# Designing a minibinder for an ACT domain-containing protein

The target is an ACT domain-containing protein from Eubacteriales.

Target sequence: MAIKQLSIFVENKEGKLVTITDSIANAGIDIRALSVADTQDFGIFRLIVTDPEKAKEALESSGCFVSITQVVGVSIPDEPGSLAKIVNILARYNINIEYMYAFITVSGKEASVVLRVADNEAAEKILTENGVKLLEESDIVKF

Starting binder: GSSKEIYLVMDVEIFKFDGKSYIKVTYYGISKDPEVIEKLLKRAKRLGKEAVEALRKNNKDYILI

All structures and binding outcomes here are computed predictions, not measurements.

1. In the binder's first strand, Glu13 forms a salt bridge with target Arg46, while Ile14 rests on target Ile97 and pairs backbones with target Glu98. In the binder's helix, Asn58 hydrogen-bonds to target Asn88 and touches target Ala91. Does Glu13→Asp + Ile14→Val + Asn58→His weaken or strengthen the predicted grip? Result: It weakens it, so the starting binder remains the current lead. Asp13 and His58 preserve their contacts, but the shorter Val14 no longer reaches target Ile97, a possible cause.

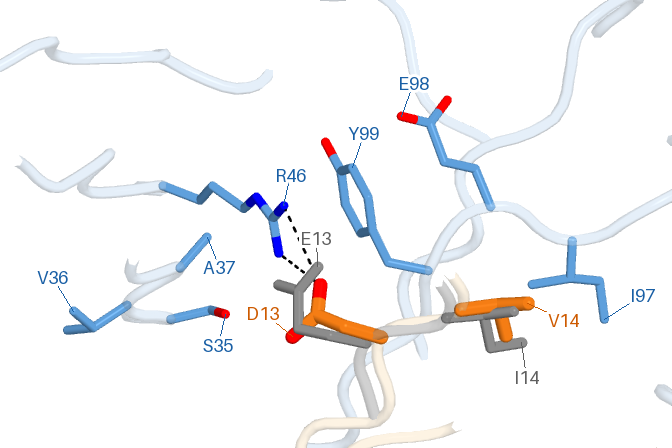
Glu13→Asp and Ile14→Val near target Arg46, Ile97 and Glu98, with old side chains gray, new ones orange and target residues blue. These views use one predicted model apiece and draw its polar contacts as dashes; some don't hold up in repeat predictions, and the text doesn't count them.

2. Binder Leu8 lies against target Ile104, and their backbones hydrogen-bond. Does predicted binding get worse or better with Leu8→Gln? Result: Most likely neither, and Leu8 stays. Gln8 instead bonds to the backbone of target Leu34 and Ser35 and touches target Tyr101. These contacts may offset the lost pairing and reduced packing by binder Tyr7 and Val9.

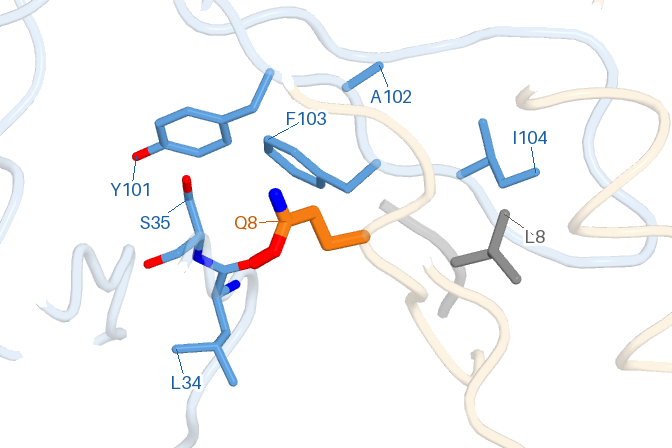
Leu8→Gln among target Leu34, Ser35, Tyr101 and Ile104.

3. Glu5, in a binder loop, touches target Thr105 and hydrogen-bonds to target Ser107. Is Glu5→Pro a favourable mutation? Result: It is predicted to be neutral and is not kept. Pro5 makes no lasting contact, and binder Ile14 also loses its contacts, suggesting that these interactions are dispensable here.

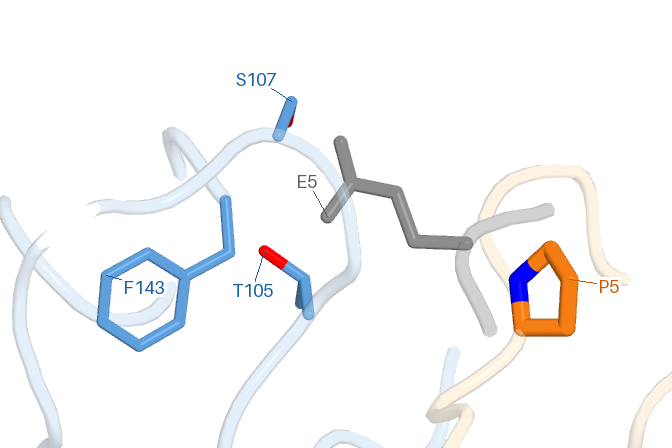
Glu5→Pro beside target Thr105, Ser107 and Phe143.

4. Binder Ile6 grazes target residues 104–106, Asp11 hydrogen-bonds to target Ser35 and touches target Tyr101, and helix residue Leu47 meets target Leu83. Is complex formation favoured or disfavoured by Ile6→Arg + Asp11→Ser + Leu47→Met? Result: Favoured in the prediction, and all three enter the current lead. Arg6 and Ser11 only brush the target, whereas Met47 reaches target Asp78, Ile104 and Ala111. Flexible methionine may fill this space better, though its contribution is not isolated.

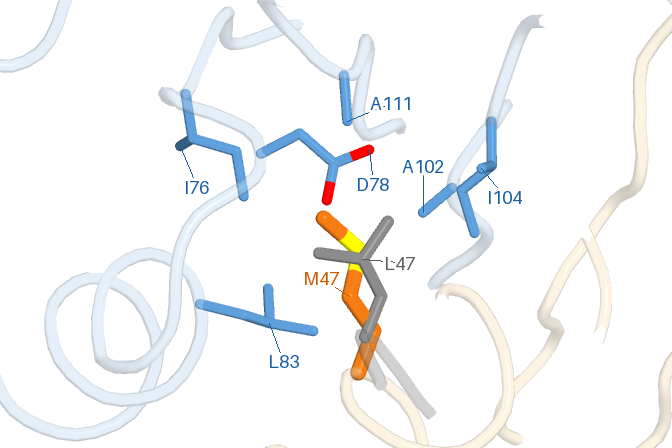
Leu47→Met among target Asp78, Leu83, Ile104 and Ala111.

5. Binder Tyr7 bonds to the backbone of target Leu34 and lies against target Phe103, Thr105, Val141 and Phe143. Helix residue Arg43 forms a salt bridge with target Asp78, touches target Ile104 and bonds to the target backbone at Thr105 and Gly108. Which way does predicted affinity move with Tyr7→Phe + Arg43→His? Result: Downward, and both are dropped. Phe7, lacking the hydroxyl, shifts to target Arg32 and Ala33. His43 keeps a hydrogen bond to target Asp78 but loses the salt bridge and backbone bonds, and helix packing thins elsewhere. Either mutation could be responsible.

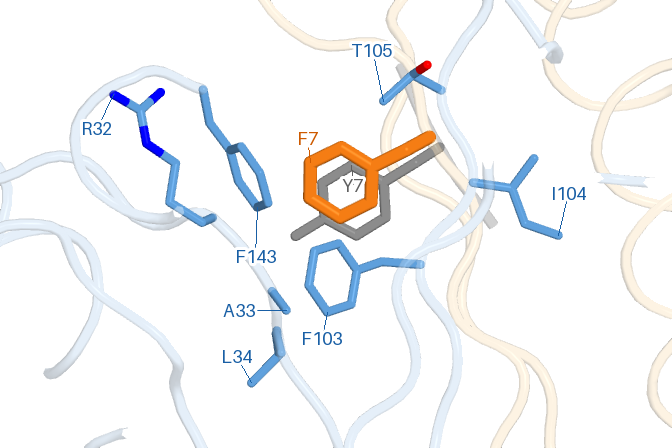
Tyr7→Phe near target Arg32, Ala33, Leu34 and Phe103.

6. Binder Phe17, in the first strand, and Asn59, in a loop, have no stable target contacts. Is the Phe17→His + Asn59→Asp variant predicted to bind more tightly than the current lead? Result: No, less tightly, so it is set aside. His17 skims target Gln40, Asp59 finds no partner, and binder Ala51 loses touch with target Met100. These small differences do not clearly explain the decline.

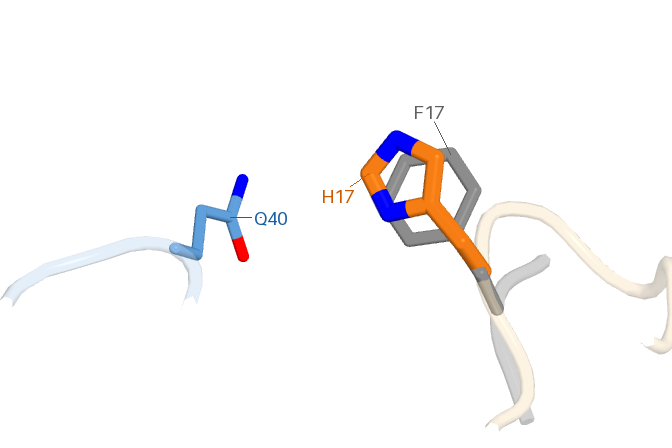
Phe17→His beside target Gln40.

7. On the binder's helix, Glu50 hydrogen-bonds to the backbone of target residues 81–84, and Ala54 fits against target Ala84 and Val87. Does Glu50→Leu + Ala54→Leu weaken or strengthen the modelled grip? Result: It weakens it greatly, and neither is kept. The binder can no longer be placed reliably, so its contacts are unknown. Leucine cannot cap the start of the target helix as glutamate can, and at position 54 it may be too bulky.

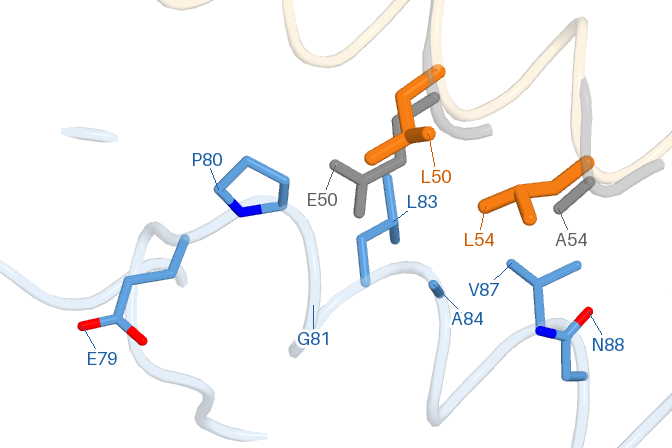
Glu50→Leu and Ala54→Leu near target Gly81, Leu83, Ala84 and Val87.

8. Binder Met10 pairs backbones with target Ala102, while helix residue Leu55 contacts target Val87 and Met100. Does predicted binding get worse or better with Met10→Gln + Leu55→Ile? Result: Much worse, most likely, so the current lead stands. Gln10 retains the pairing, Ile55 loses target Met100, and the packing of binder Glu50 shifts to target Pro80. A polar amide in greasy surroundings, or a β-branched residue in the helix, could be costly.

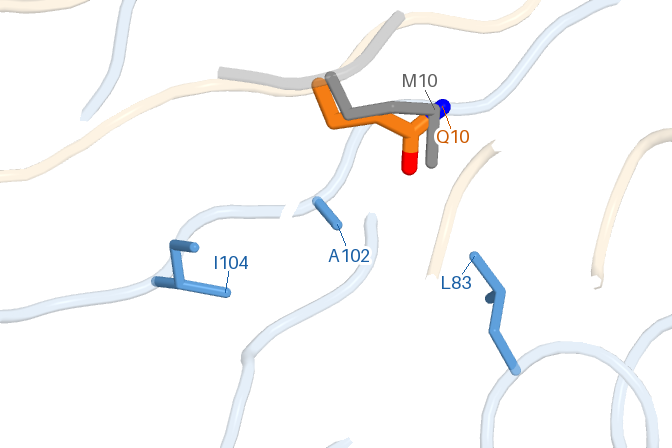
Met10→Gln near target Leu83, Ala102 and Ile104.

9. Neither binder Phe17 nor Ile30, in the second strand, engages the target consistently. Is Phe17→His + Ile30→Phe favourable for binding? Result: Yes, it is predicted to be, and both join the current lead. His17 hydrogen-bonds to target Gln40, and the larger Phe30 reaches target Leu34. Since His17 also appears in the unfavourable step 6, the new hydrophobic contact is an appealing explanation, but both may contribute.

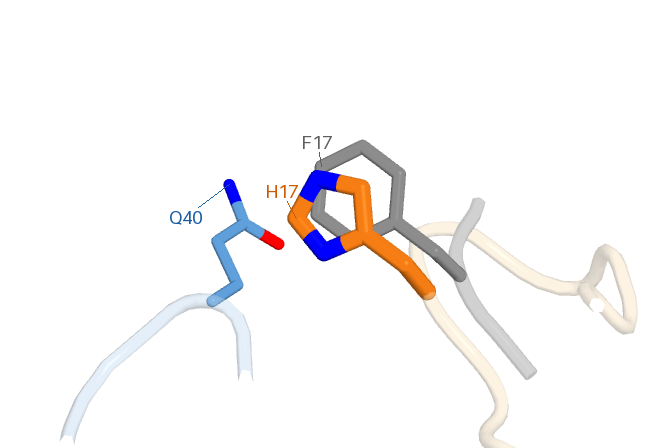
Phe17→His next to target Gln40.

10. Binder Gly29, in the second strand, has no regular partner on the target. Is complex formation favoured or disfavoured by Gly29→Pro? Result: Favoured, as computed, and Pro29 is carried forward. It has no steady contact either, but binder Met47 now meets target Leu83. Proline may act indirectly by restricting a flexible backbone.

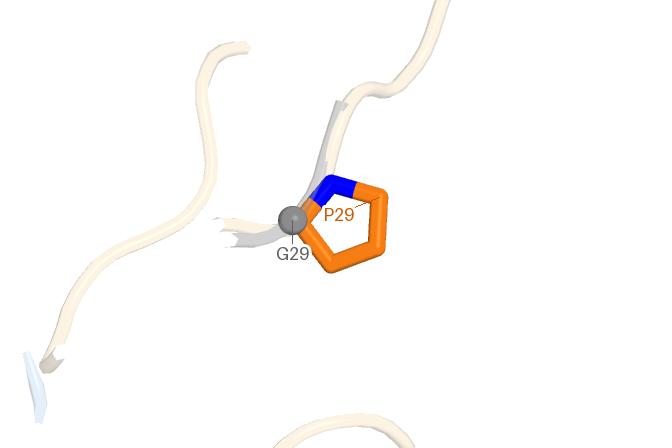
Gly29→Pro, with no target residue close enough to draw.

11. Binder Glu13 still pairs with target Arg46, and Asn58 with target Asn88 and Ala91. Which way does expected affinity move with Glu13→Asp + Asn58→His? Result: It stays put, as does the current lead. The contacts survive, consistent with conserved charge and hydrogen bonding. This casts suspicion on Val14 in step 1, although the surrounding design has since changed.

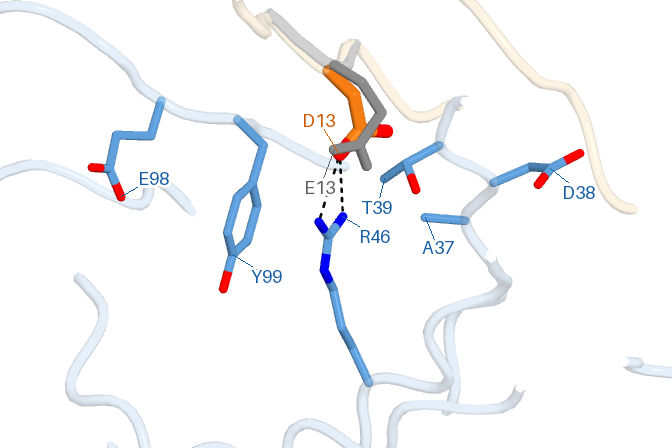
Glu13→Asp near target Arg46, Glu98 and Tyr99.

12. Binder Tyr7 bonds to the backbone of target Leu34 and touches target Phe103 and Thr105, while Glu13 and Asn58 hold target Arg46 and Asn88. Is Tyr7→Phe + Glu13→Asp + Asn58→His predicted to bind more tightly than the current lead? Result: No, about as tightly, and it is not adopted. Phe7 loses the hydrogen bond but retains the packing and adds target Phe143; Asp13 and His58 keep their partners. The hydroxyl seems dispensable, making His43 the likelier problem in step 5.

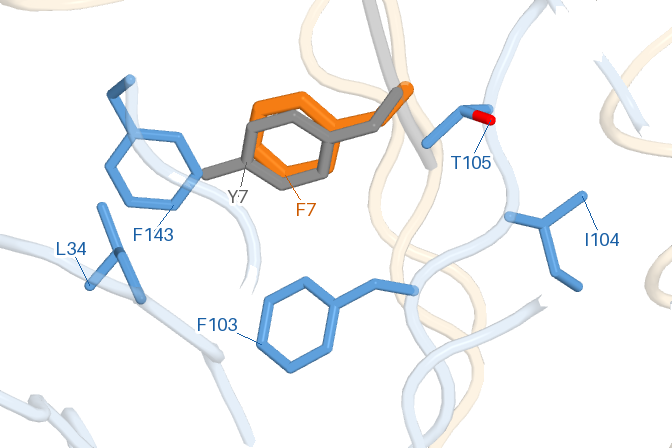
Tyr7→Phe among target Leu34, Phe103, Thr105 and Phe143.

13. Binder Glu5 now lacks a persistent target contact. Does Glu5→Pro weaken or strengthen the predicted grip in this setting? Result: Neither; the grip is essentially unchanged, and Glu5 stays. Pro5 touches target Phe143, but this loop position again appears to matter little.

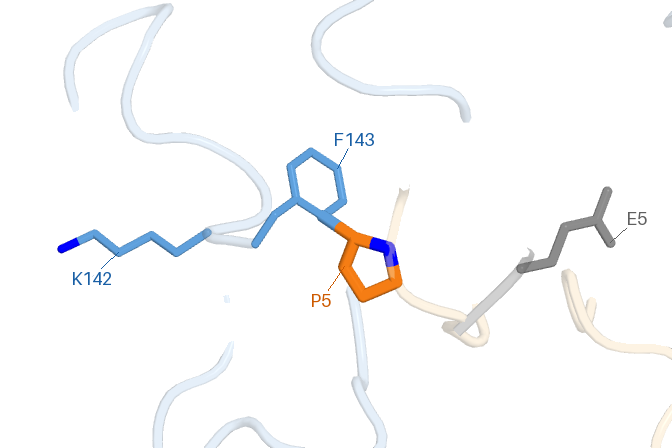
Glu5→Pro near target Lys142 and Phe143, with the old binder laid onto the new pose.

14. Binder Tyr28, in the second strand, leans on target Val36, and Asn58 meets target Asn88 and Ala91. Does modelled binding get worse or better with Tyr28→Thr + Asn58→His? Result: Most likely neither, so nothing is carried forward. The smaller Thr28 scarcely reaches target Val36, His58 keeps both contacts, and binder Ile14 regains target Ile97. The ring's contribution may be minor or compensated.

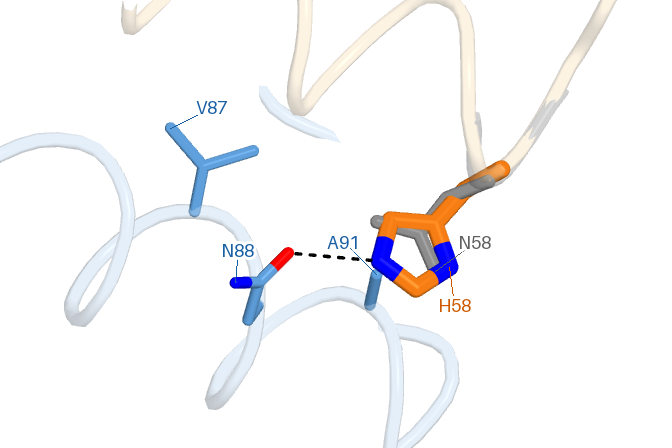
Asn58→His beside target Val87, Asn88 and Ala91.

15. Binder Val9 nestles against target Ser35, Tyr101 and Phe103. Is Val9→Met favourable for binding? Result: No, it is predicted to be unfavourable, and Val9 stays. Met9 touches the same residues, and binder Ser11 gains packing with target Tyr101, so the contacts do not explain the loss. Compact, β-branched valine may suit the strand better.

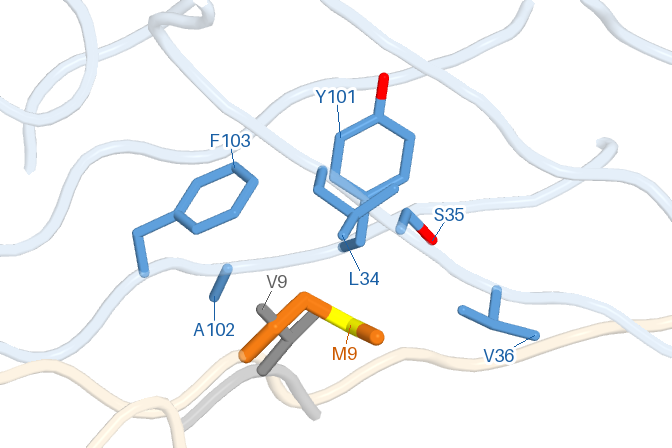
Val9→Met among target Ser35, Tyr101 and Phe103.

16. Binder Glu13 bridges to target Arg46, and Tyr28 rests on target Val36. Is complex formation favoured or disfavoured by Glu13→Asp + Tyr28→Thr? Result: Neither, in the prediction, and the current lead remains. Asp13 maintains the salt bridge while Thr28 makes only glancing contact, again suggesting that both positions tolerate these smaller side chains.

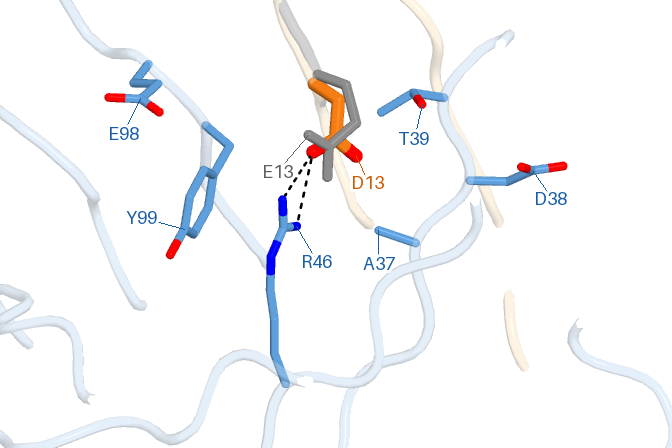
Glu13→Asp near target Ala37, Asp38 and Arg46.

17. Binder Leu8 pairs backbones with target Ile104, Val9 touches target Ser35, Tyr101 and Phe103, and Arg43 engages target Asp78, Ile104 and Thr105. Which way does predicted affinity move with Leu8→Glu + Val9→Ile + Arg43→Ser? Result: Sharply downward, and none is kept. Glu8 turns to target Ser35 and Ile9 pairs with target Ala102, while binder Arg6 loses its backbone bond and Tyr7 its packing, suggesting a slipped strand. Ser43 hydrogen-bonds to target Asp78 but cannot form a salt bridge. Both effects may contribute.

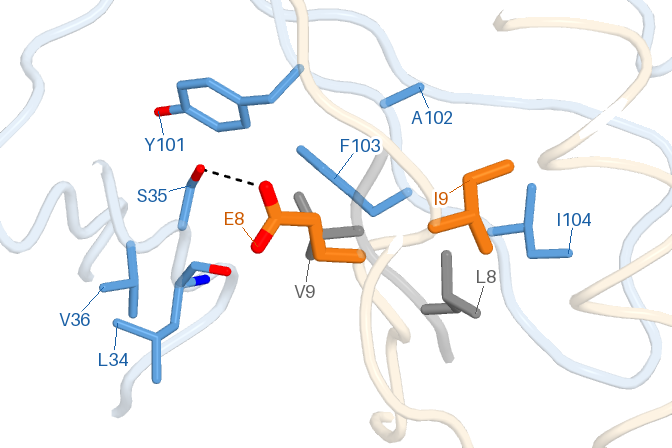
Leu8→Glu and Val9→Ile near target Ser35, Ala102 and Ile104.

The best design comes from step 10 and is predicted to bind far better than the starting binder. It carries Ile6→Arg + Asp11→Ser + Phe17→His + Gly29→Pro + Ile30→Phe + Leu47→Met.

Final binder: GSSKERYLVMSVEIFKHDGKSYIKVTYYPFSKDPEVIEKLLKRAKRMGKEAVEALRKNNKDYILI

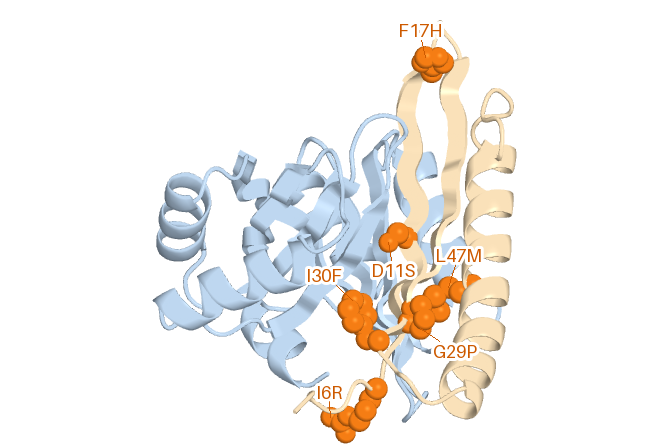
The final complex, with the target pale blue, the binder pale orange and side chains that differ from the start as orange spheres.

The predictions favour a binder strand whose residues 6, 8, 10, 12 and 14 pair backbones with target Val106, Ile104, Ala102, Met100 and Glu98. Along it, they support an aromatic ring at 7, compact valine at 9 and either acidic residue at 13, facing target Arg46. Proline is favoured at binder position 29, as are His17 and Phe30 together.

On the binder's helix, the favoured arrangement has Arg43 opposite target Asp78, Met47 against target Leu83 and Ile104, Glu50 bonding to the target backbone, and small Ala54 alongside Leu55 at target Val87. The predictions discourage methionine at binder position 9. Less certainly, because these mutations come in combinations, they advise against losing arginine at 43, placing leucines at 50 and 54, or introducing Glu8, Gln10, Val14, Ile55 or Asp59 into the binder.